The target is peptide-methionine (R)-S-oxide reductase from Dikarya, a fungal enzyme that repairs oxidized methionine in proteins.

Target sequence: MPSIPFFGSLFSSSSSSKMSYPDQRTDDEWRAVLNKEQFRILREKGTEPPGSGKFDKTYPETGVFTCAGCNAPLYKATHKFKSGCGWPAYFDSIPGAVTRHTDNTFGMARTEIVCSNCGGHLGHVFKGEGYPTPTDERHCVNSVSLSFSPEDPVEKSS

Starting binder, a helical minibinder of 85 residues: DKKEFYKYYYEFDDEFRKLEKELKGFLKNGITDEQFENFDRRFEKLDKAYNKNLKAKVPAKADKARFFKPYTKAWRKVKKEFLSQ

Co-folded model of the target and the binder:
Amino acid sequence: MPSIPFFGSLFSSSSSSKMSYPDQRTDDEWRAVLNKEQFRILREKGTEPPGSGKFDKTYPETGVFTCAGCNAPLYKATHKFKSGCGWPAYFDSIPGAVTRHTDNTFGMARTEIVCSNCGGHLGHVFKGEGYPTPTDERHCVNSVSLSFSPEDPVEKSS
Amino acid sequence: DKKEFYKYYYEFDDEFRKLEKELKGFLKNGITDEQFENFDRRFEKLDKAYNKNLKAKVPAKADKARFFKPYTKAWRKVKKEFLSQ
Repeated sequence: MPSIPFFGSLFSSSSSSKMSYPDQRTDDEWRAVLNKEQFRILREKGTEPPGSGKFDKTYPETGVFTCAGCNAPLYKATHKFKSGCGWPAYFDSIPGAVTRHTDNTFGMARTEIVCSNCGGHLGHVFKGEGYPTPTDERHCVNSVSLSFSPEDPVEKSS
Repeated sequence: DKKEFYKYYYEFDDEFRKLEKELKGFLKNGITDEQFENFDRRFEKLDKAYNKNLKAKVPAKADKARFFKPYTKAWRKVKKEFLSQ
């Protein structure tokens, strides 16, 4: 019996710009504030060339990576680790900051991750790779999807 | 040179996304013989272009972590089942 005609999943609801996100700017509004590469990645789900991103090989001790589109906080600096894959890697995110879209149709589908506030494409999350980190996950994220906010200037006085 | 690498990369990324979208469509609607042959040819061409133009210039771990490999494996499984019928 051939398994090729299996049509189980009608799930392709990655229309992330709809009512499911708090920030619902239109594409024209996004084009007004995003450069072409940011738009290609955040809104059109492109992937930056490996090793090209400004956050690929940086490891700040403090601070927060935010969505380059809507400025929502996504990852703490302490979530970032060295994966050697050519894109920024995070083993965890700020709670609620990242939404996953899983397509399990071949049992090997990639799990897309997006900003929970605007639906901007971040990249993908992988599991079971065995990195020496607190989780069994790697958020593989485009630098172009991110901005970086240093620690609050309350300075070290605290 | 760097300009040529980025040209190949952006062409790769664009075609890969088109093929991914088509594959998802086949899961919903089925695939004809003509669609199978067209997709297989384009998929194999893209894999060859990646290996020729891009693979040597990316970090080794990026190659193992790239999303393309899972889709190559999935397509080969579909292809094997299709051709054995």

The site consists largely of target loops. It includes the stretch from K45 to P50 with E37, R40 and E44 nearby, the loop bearing C85 and W87, and the region around F106, R110 and F126. All structures and binding outcomes here are computational estimates, and none has been measured.

Each candidate makes one or two substitutions in the incumbent, the best binder up to that point, and is judged against it. Residues belong to the binder unless marked as the target's.

## Candidate 1

A62, in helix 3, rests against target W87. What does A62->R do?

Result: It is expected to hurt, and the starting design stays. No reliable binding pose emerges. A long, charged arginine may not fit where alanine's methyl group meets the ring.

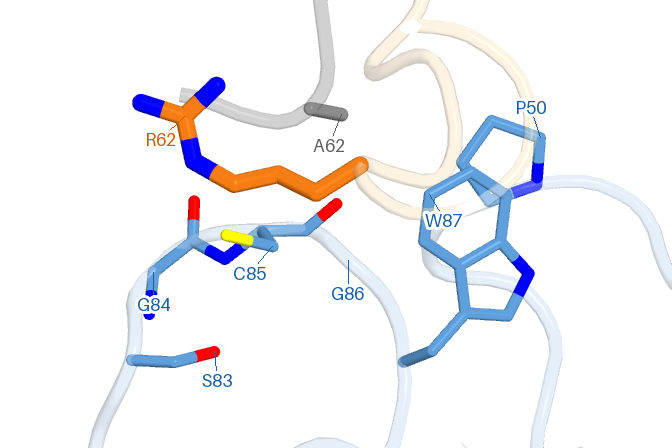
A62->R overlaid on the earlier pose near target C85 and W87, with the old side chain gray, the new one orange and target residues blue. Here and below, any dashes link polar atoms that lie close in one sampled model; some don't hold up in repeat predictions, and the text doesn't count them.

## Candidate 2

Y10, in helix 1, hydrogen-bonds to target E37 and also lies against target R40 and P49. How does Y10->S fare?

Result: Serine is expected to hurt and is not kept. The binder's placement becomes uncertain. Serine retains a hydroxyl, but probably cannot reach as far or replace the ring's packing.

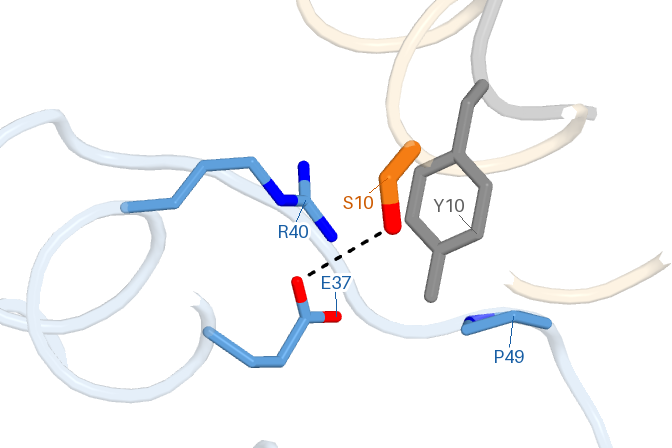
Y10->S beside target E37, R40 and P49.

## Candidate 3

R17, in helix 1, hydrogen-bonds to the backbone of target E44 and touches target G46. K73, in helix 4, has no consistent target contact. What follows from R17->W with K73->M?

Result: The incumbent stays, since the pair is expected to hurt. The complex cannot be modelled reliably. Losing arginine's hydrogen bond is a plausible cause, though the two effects cannot be separated.

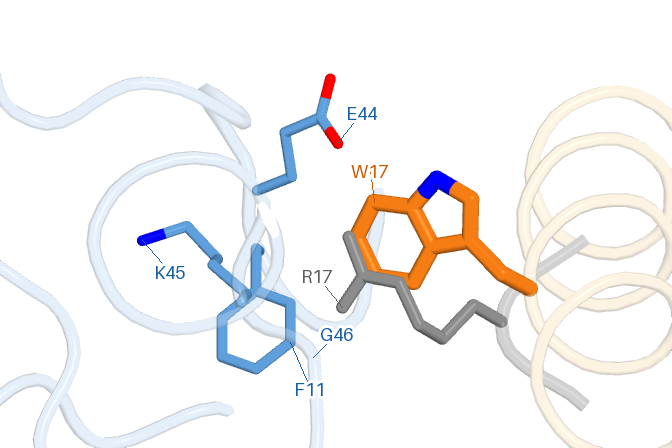
R17->W near target E44, K45 and G46.

## Candidate 4

R17 reaches target E44 and G46, while V78, in helix 4, meets target F106. How do R17->Y and V78->L compare?

Result: Together they are expected to hurt, and neither is kept. No dependable pose is found. Both candidates with an aromatic residue at 17 fall behind, hinting that arginine suits this backbone site, but each carries a second substitution.

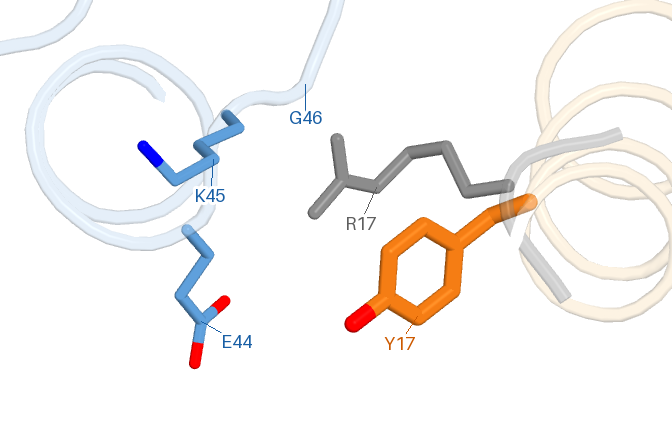
R17->Y overlaid on the earlier pose, with target E44, K45 and G46.

## Candidate 5

In helix 1, Y9 lies along target T47 to P50 and hydrogen-bonds to the backbone of target T47 and E48. K24 only grazes target D103. What about Y9->Q with K24->N?

Result: This combination is expected to hurt, leaving the incumbent in place. The binding arrangement is unresolved. Glutamine can form hydrogen bonds but lacks a broad ring to lay against prolines, which may matter, although K24->N could contribute.

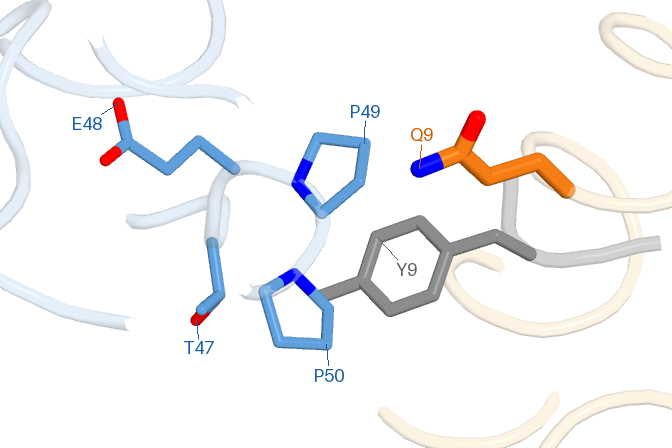
Y9->Q overlaid on the earlier pose, with target T47, E48, P49 and P50.

## Candidate 6

L23, in helix 1, sits against target F106. What is the effect of L23->V?

Result: It is expected to hurt, so leucine stays. The binder has no well-defined placement. Valine may be too short to reach the ring, and it is also less favorable in helices.

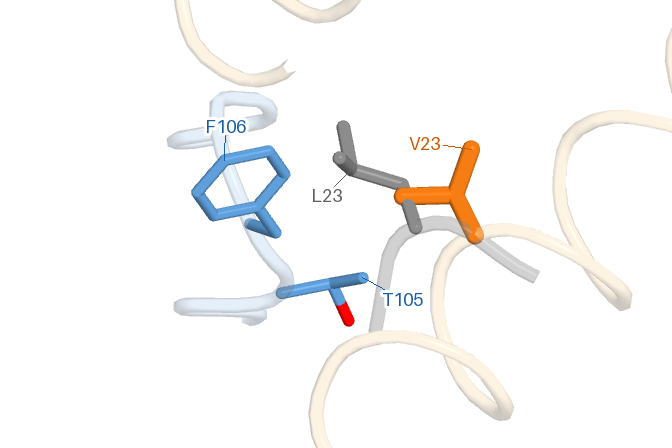
L23->V near target T105 and F106.

## Candidate 7

L23 contacts target F106, whereas K28, further along helix 1, has no regular target partner. What happens when L23->V comes with K28->V?

Result: The pair is also expected to hurt and is dropped. The pose is again uncertain. L23->V could be sufficient explanation, and K28->V does not rescue it.

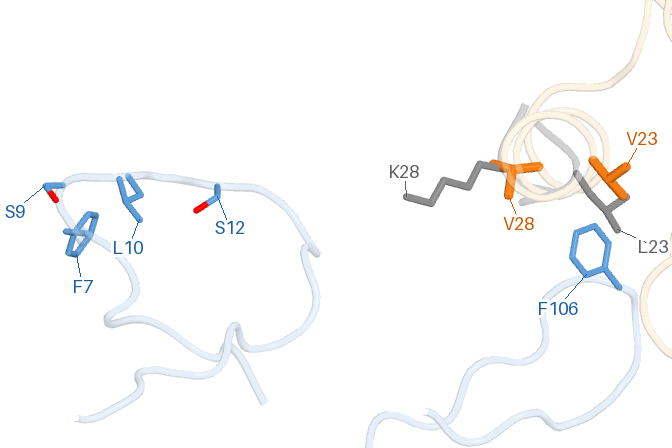
L23->V and K28->V, with target residues including F7, L10 and F106.

## Candidate 8

Loop residue F67 touches target R110, H124 and F126, and A74, in helix 4, touches target F106. How does F67->T with A74->W turn out?

Result: These substitutions are expected to hurt, and the starting design remains the incumbent. No convincing complex is predicted. Removing a ring at 67 may cost packing, adding one at 74 may cause crowding, or both.

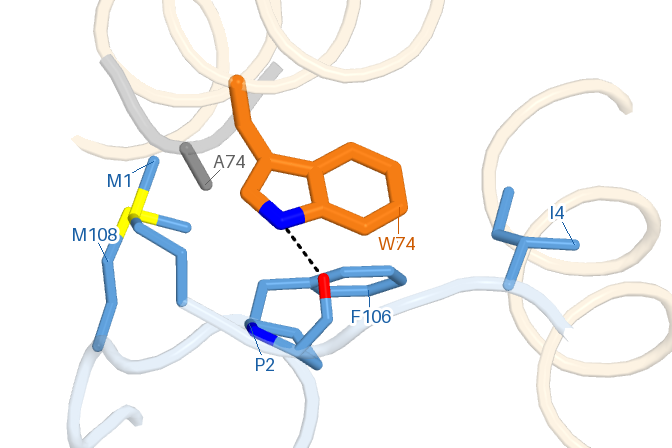
A74->W, with target residues including F106 and M108.

## Candidate 9

R66, in helix 3, makes only glancing contact with target W87. What does R66->I do?

Result: It is expected to help greatly, and this candidate becomes the incumbent. I66 packs against target W87, and neighboring A65 gains contact with target F126. A compact hydrophobic side chain probably covers the tryptophan better than a flexible, charged one.

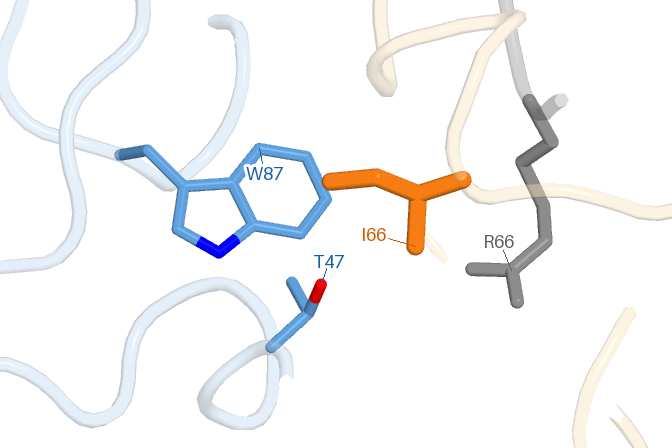
R66->I near target T47 and W87, with the old binder overlaid on the new pose.

## Candidate 10

Y71, in helix 4, touches target R110 in the starting design but has no stable contact in the incumbent. How does Y71->F fare?

Result: Phenylalanine is expected to help and is carried forward. F71 settles against target F106. Without the hydroxyl, the ring may enter a nonpolar contact more easily.

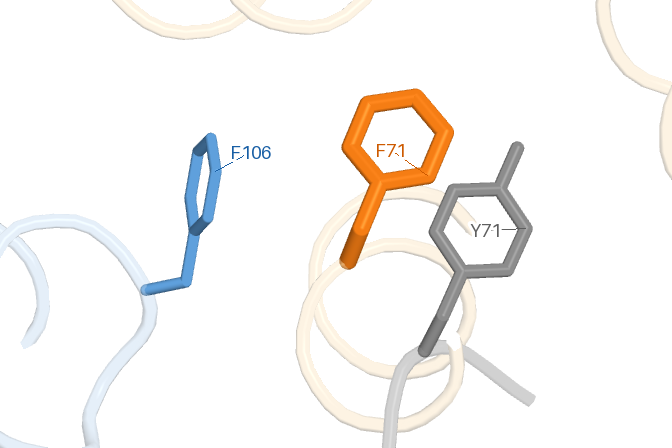
Y71->F beside target F106.

## Candidate 11

Loop residue I31 makes no lasting target contact, while I66 lies on target W87. What follows from I31->H with I66->E?

Result: The pair is expected to hurt greatly, so candidate 10 stays. A reliable pose is lost. Putting a negative charge against the tryptophan is the likelier cause, consistent with isoleucine outranking arginine here, but I31->H is not tested alone.

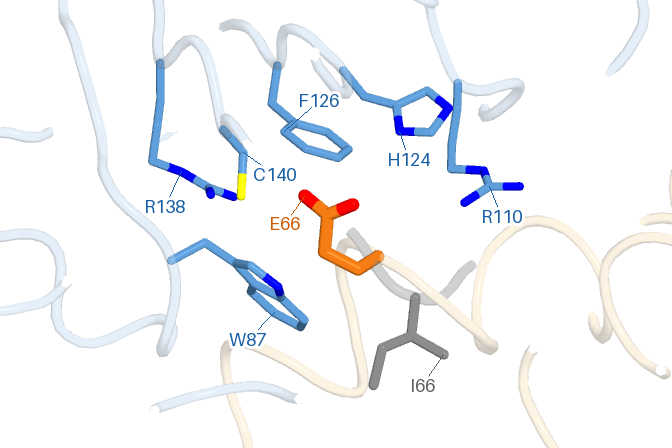
I66->E, with target residues including W87, H124 and F126.

## Candidate 12

In the incumbent's helix 1, Y9 rests on target E48, P49 and P50, and L27 on target F106. What about Y9->W with L27->Y?

Result: Together they are expected to help, and both enter the incumbent. W9 keeps those contacts, adds target T47 and W87, and hydrogen-bonds to the backbone of target T47. Y27 touches target T105 and F106. Elsewhere, D13, V58 and P59 gain packing with target T47, P50 and C85, respectively. The larger ring at 9 may serve to bridge two target loops, though this pair alone cannot assign credit.

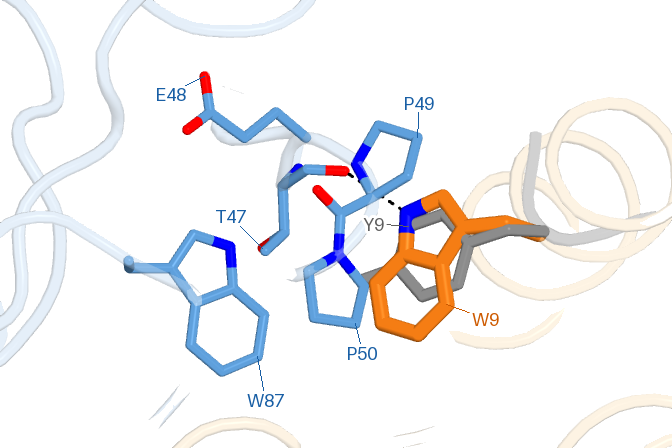
Y9->W among target T47, E48, P49, P50 and W87.

## Candidate 13

F67 now leans on target R110. What is the effect of F67->Y?

Result: Little difference is expected, and the incumbent keeps F67. Y67 contacts target F106 and R110 and hydrogen-bonds to the backbone of target M108. These added contacts do not explain the level outcome.

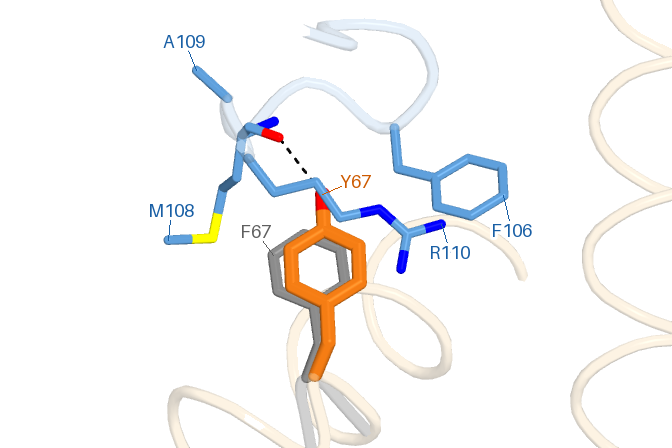
F67->Y near target F106, M108, A109 and R110.

## Candidate 14

In helix 3, K61 lies against target G84 and C85, and A65 against target W87 and F126. How do K61->G and A65->V compare?

Result: The pair is expected to be roughly neutral and is not adopted. G61 merely brushes target C85, V65 adds target C140 to alanine's contacts, and F67 gains target F106. A loss at 61 may offset a gain at 65, or neither may matter much.

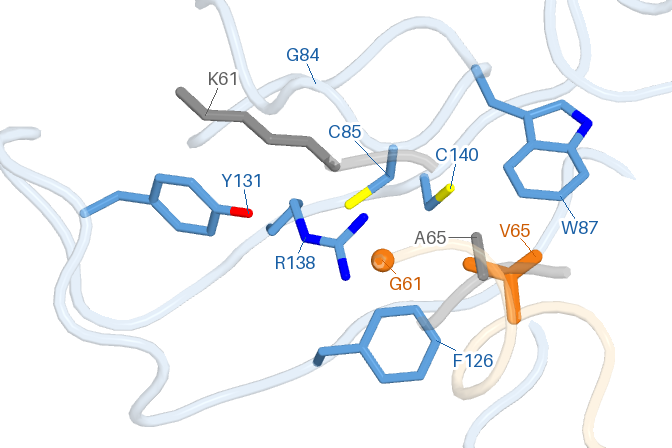
K61->G and A65->V near target G84, C85, W87, F126 and C140.

## Candidate 15

Y27 touches target T105 and F106. What does the reversal Y27->L do?

Result: It is expected neither to help nor to hurt appreciably, so Y27 stays. L27 contacts only target F106. Since this candidate retains W9, the gain in candidate 12 probably comes mainly from Y9->W.

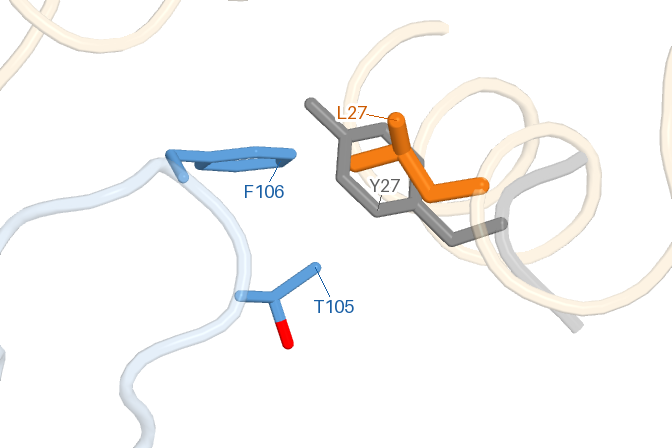
Y27->L beside target T105 and F106.

## Candidate 16

W9 spans target T47 to P50 and W87, with a hydrogen bond to the backbone of target T47. How does W9->I fare?

Result: Isoleucine is expected to hurt greatly, and the incumbent holds. The binder can no longer be placed with confidence. Hydrophobicity alone seems insufficient, since tyrosine and tryptophan both offer a flat ring and a hydrogen-bond donor that isoleucine lacks.

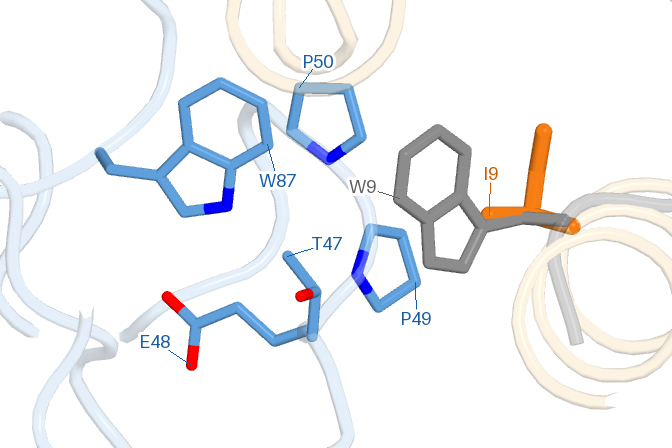
W9->I overlaid on the earlier pose, with target T47 to P50 and W87.

## The best design

Candidate 12 is the best overall, carrying Y9->W, L27->Y, R66->I and Y71->F. Together these are expected to help greatly relative to the start, and the interface is predicted with confidence.

Final sequence: DKKEFYKYWYEFDDEFRKLEKELKGFYKNGITDEQFENFDRRFEKLDKAYNKNLKAKVPAKADKAIFFKPFTKAWRKVKKEFLSQ

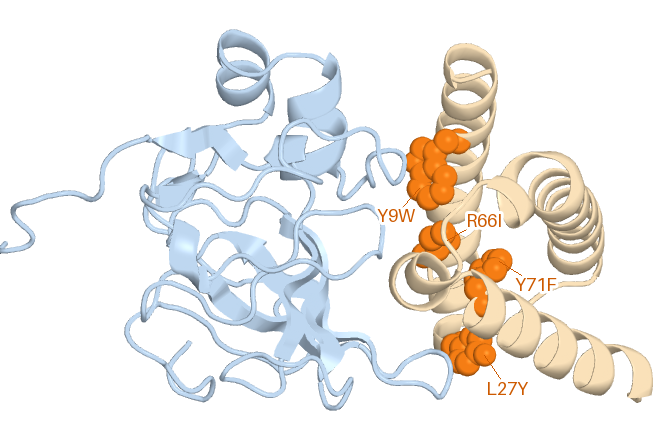
The final complex, with the target pale blue, the binder pale orange and side chains that differ from the start as orange spheres.

## What this target wants

Along target T47 to P50, the predictions favor a large aromatic hydrogen-bond donor at position 9, with tryptophan apparently best. They also prefer tyrosine to serine at 10, facing target E37. Nearby, D13 forms a salt bridge with target R40 and R17 bonds to the backbone of target E44, though neither is tested alone.

At target W87, the predictions favor a small residue at 62 and a hydrophobic one at 66. Around target F106, they favor leucine at 23 and phenylalanine at 71. Position 27 accepts leucine or tyrosine, and position 67, by target R110, accepts phenylalanine or tyrosine.

They argue against charged side chains at 62 or 66, shorter ones at 10 or 23, and removing the ring at 9. Extra modelled contacts alone do not ensure a better predicted binder.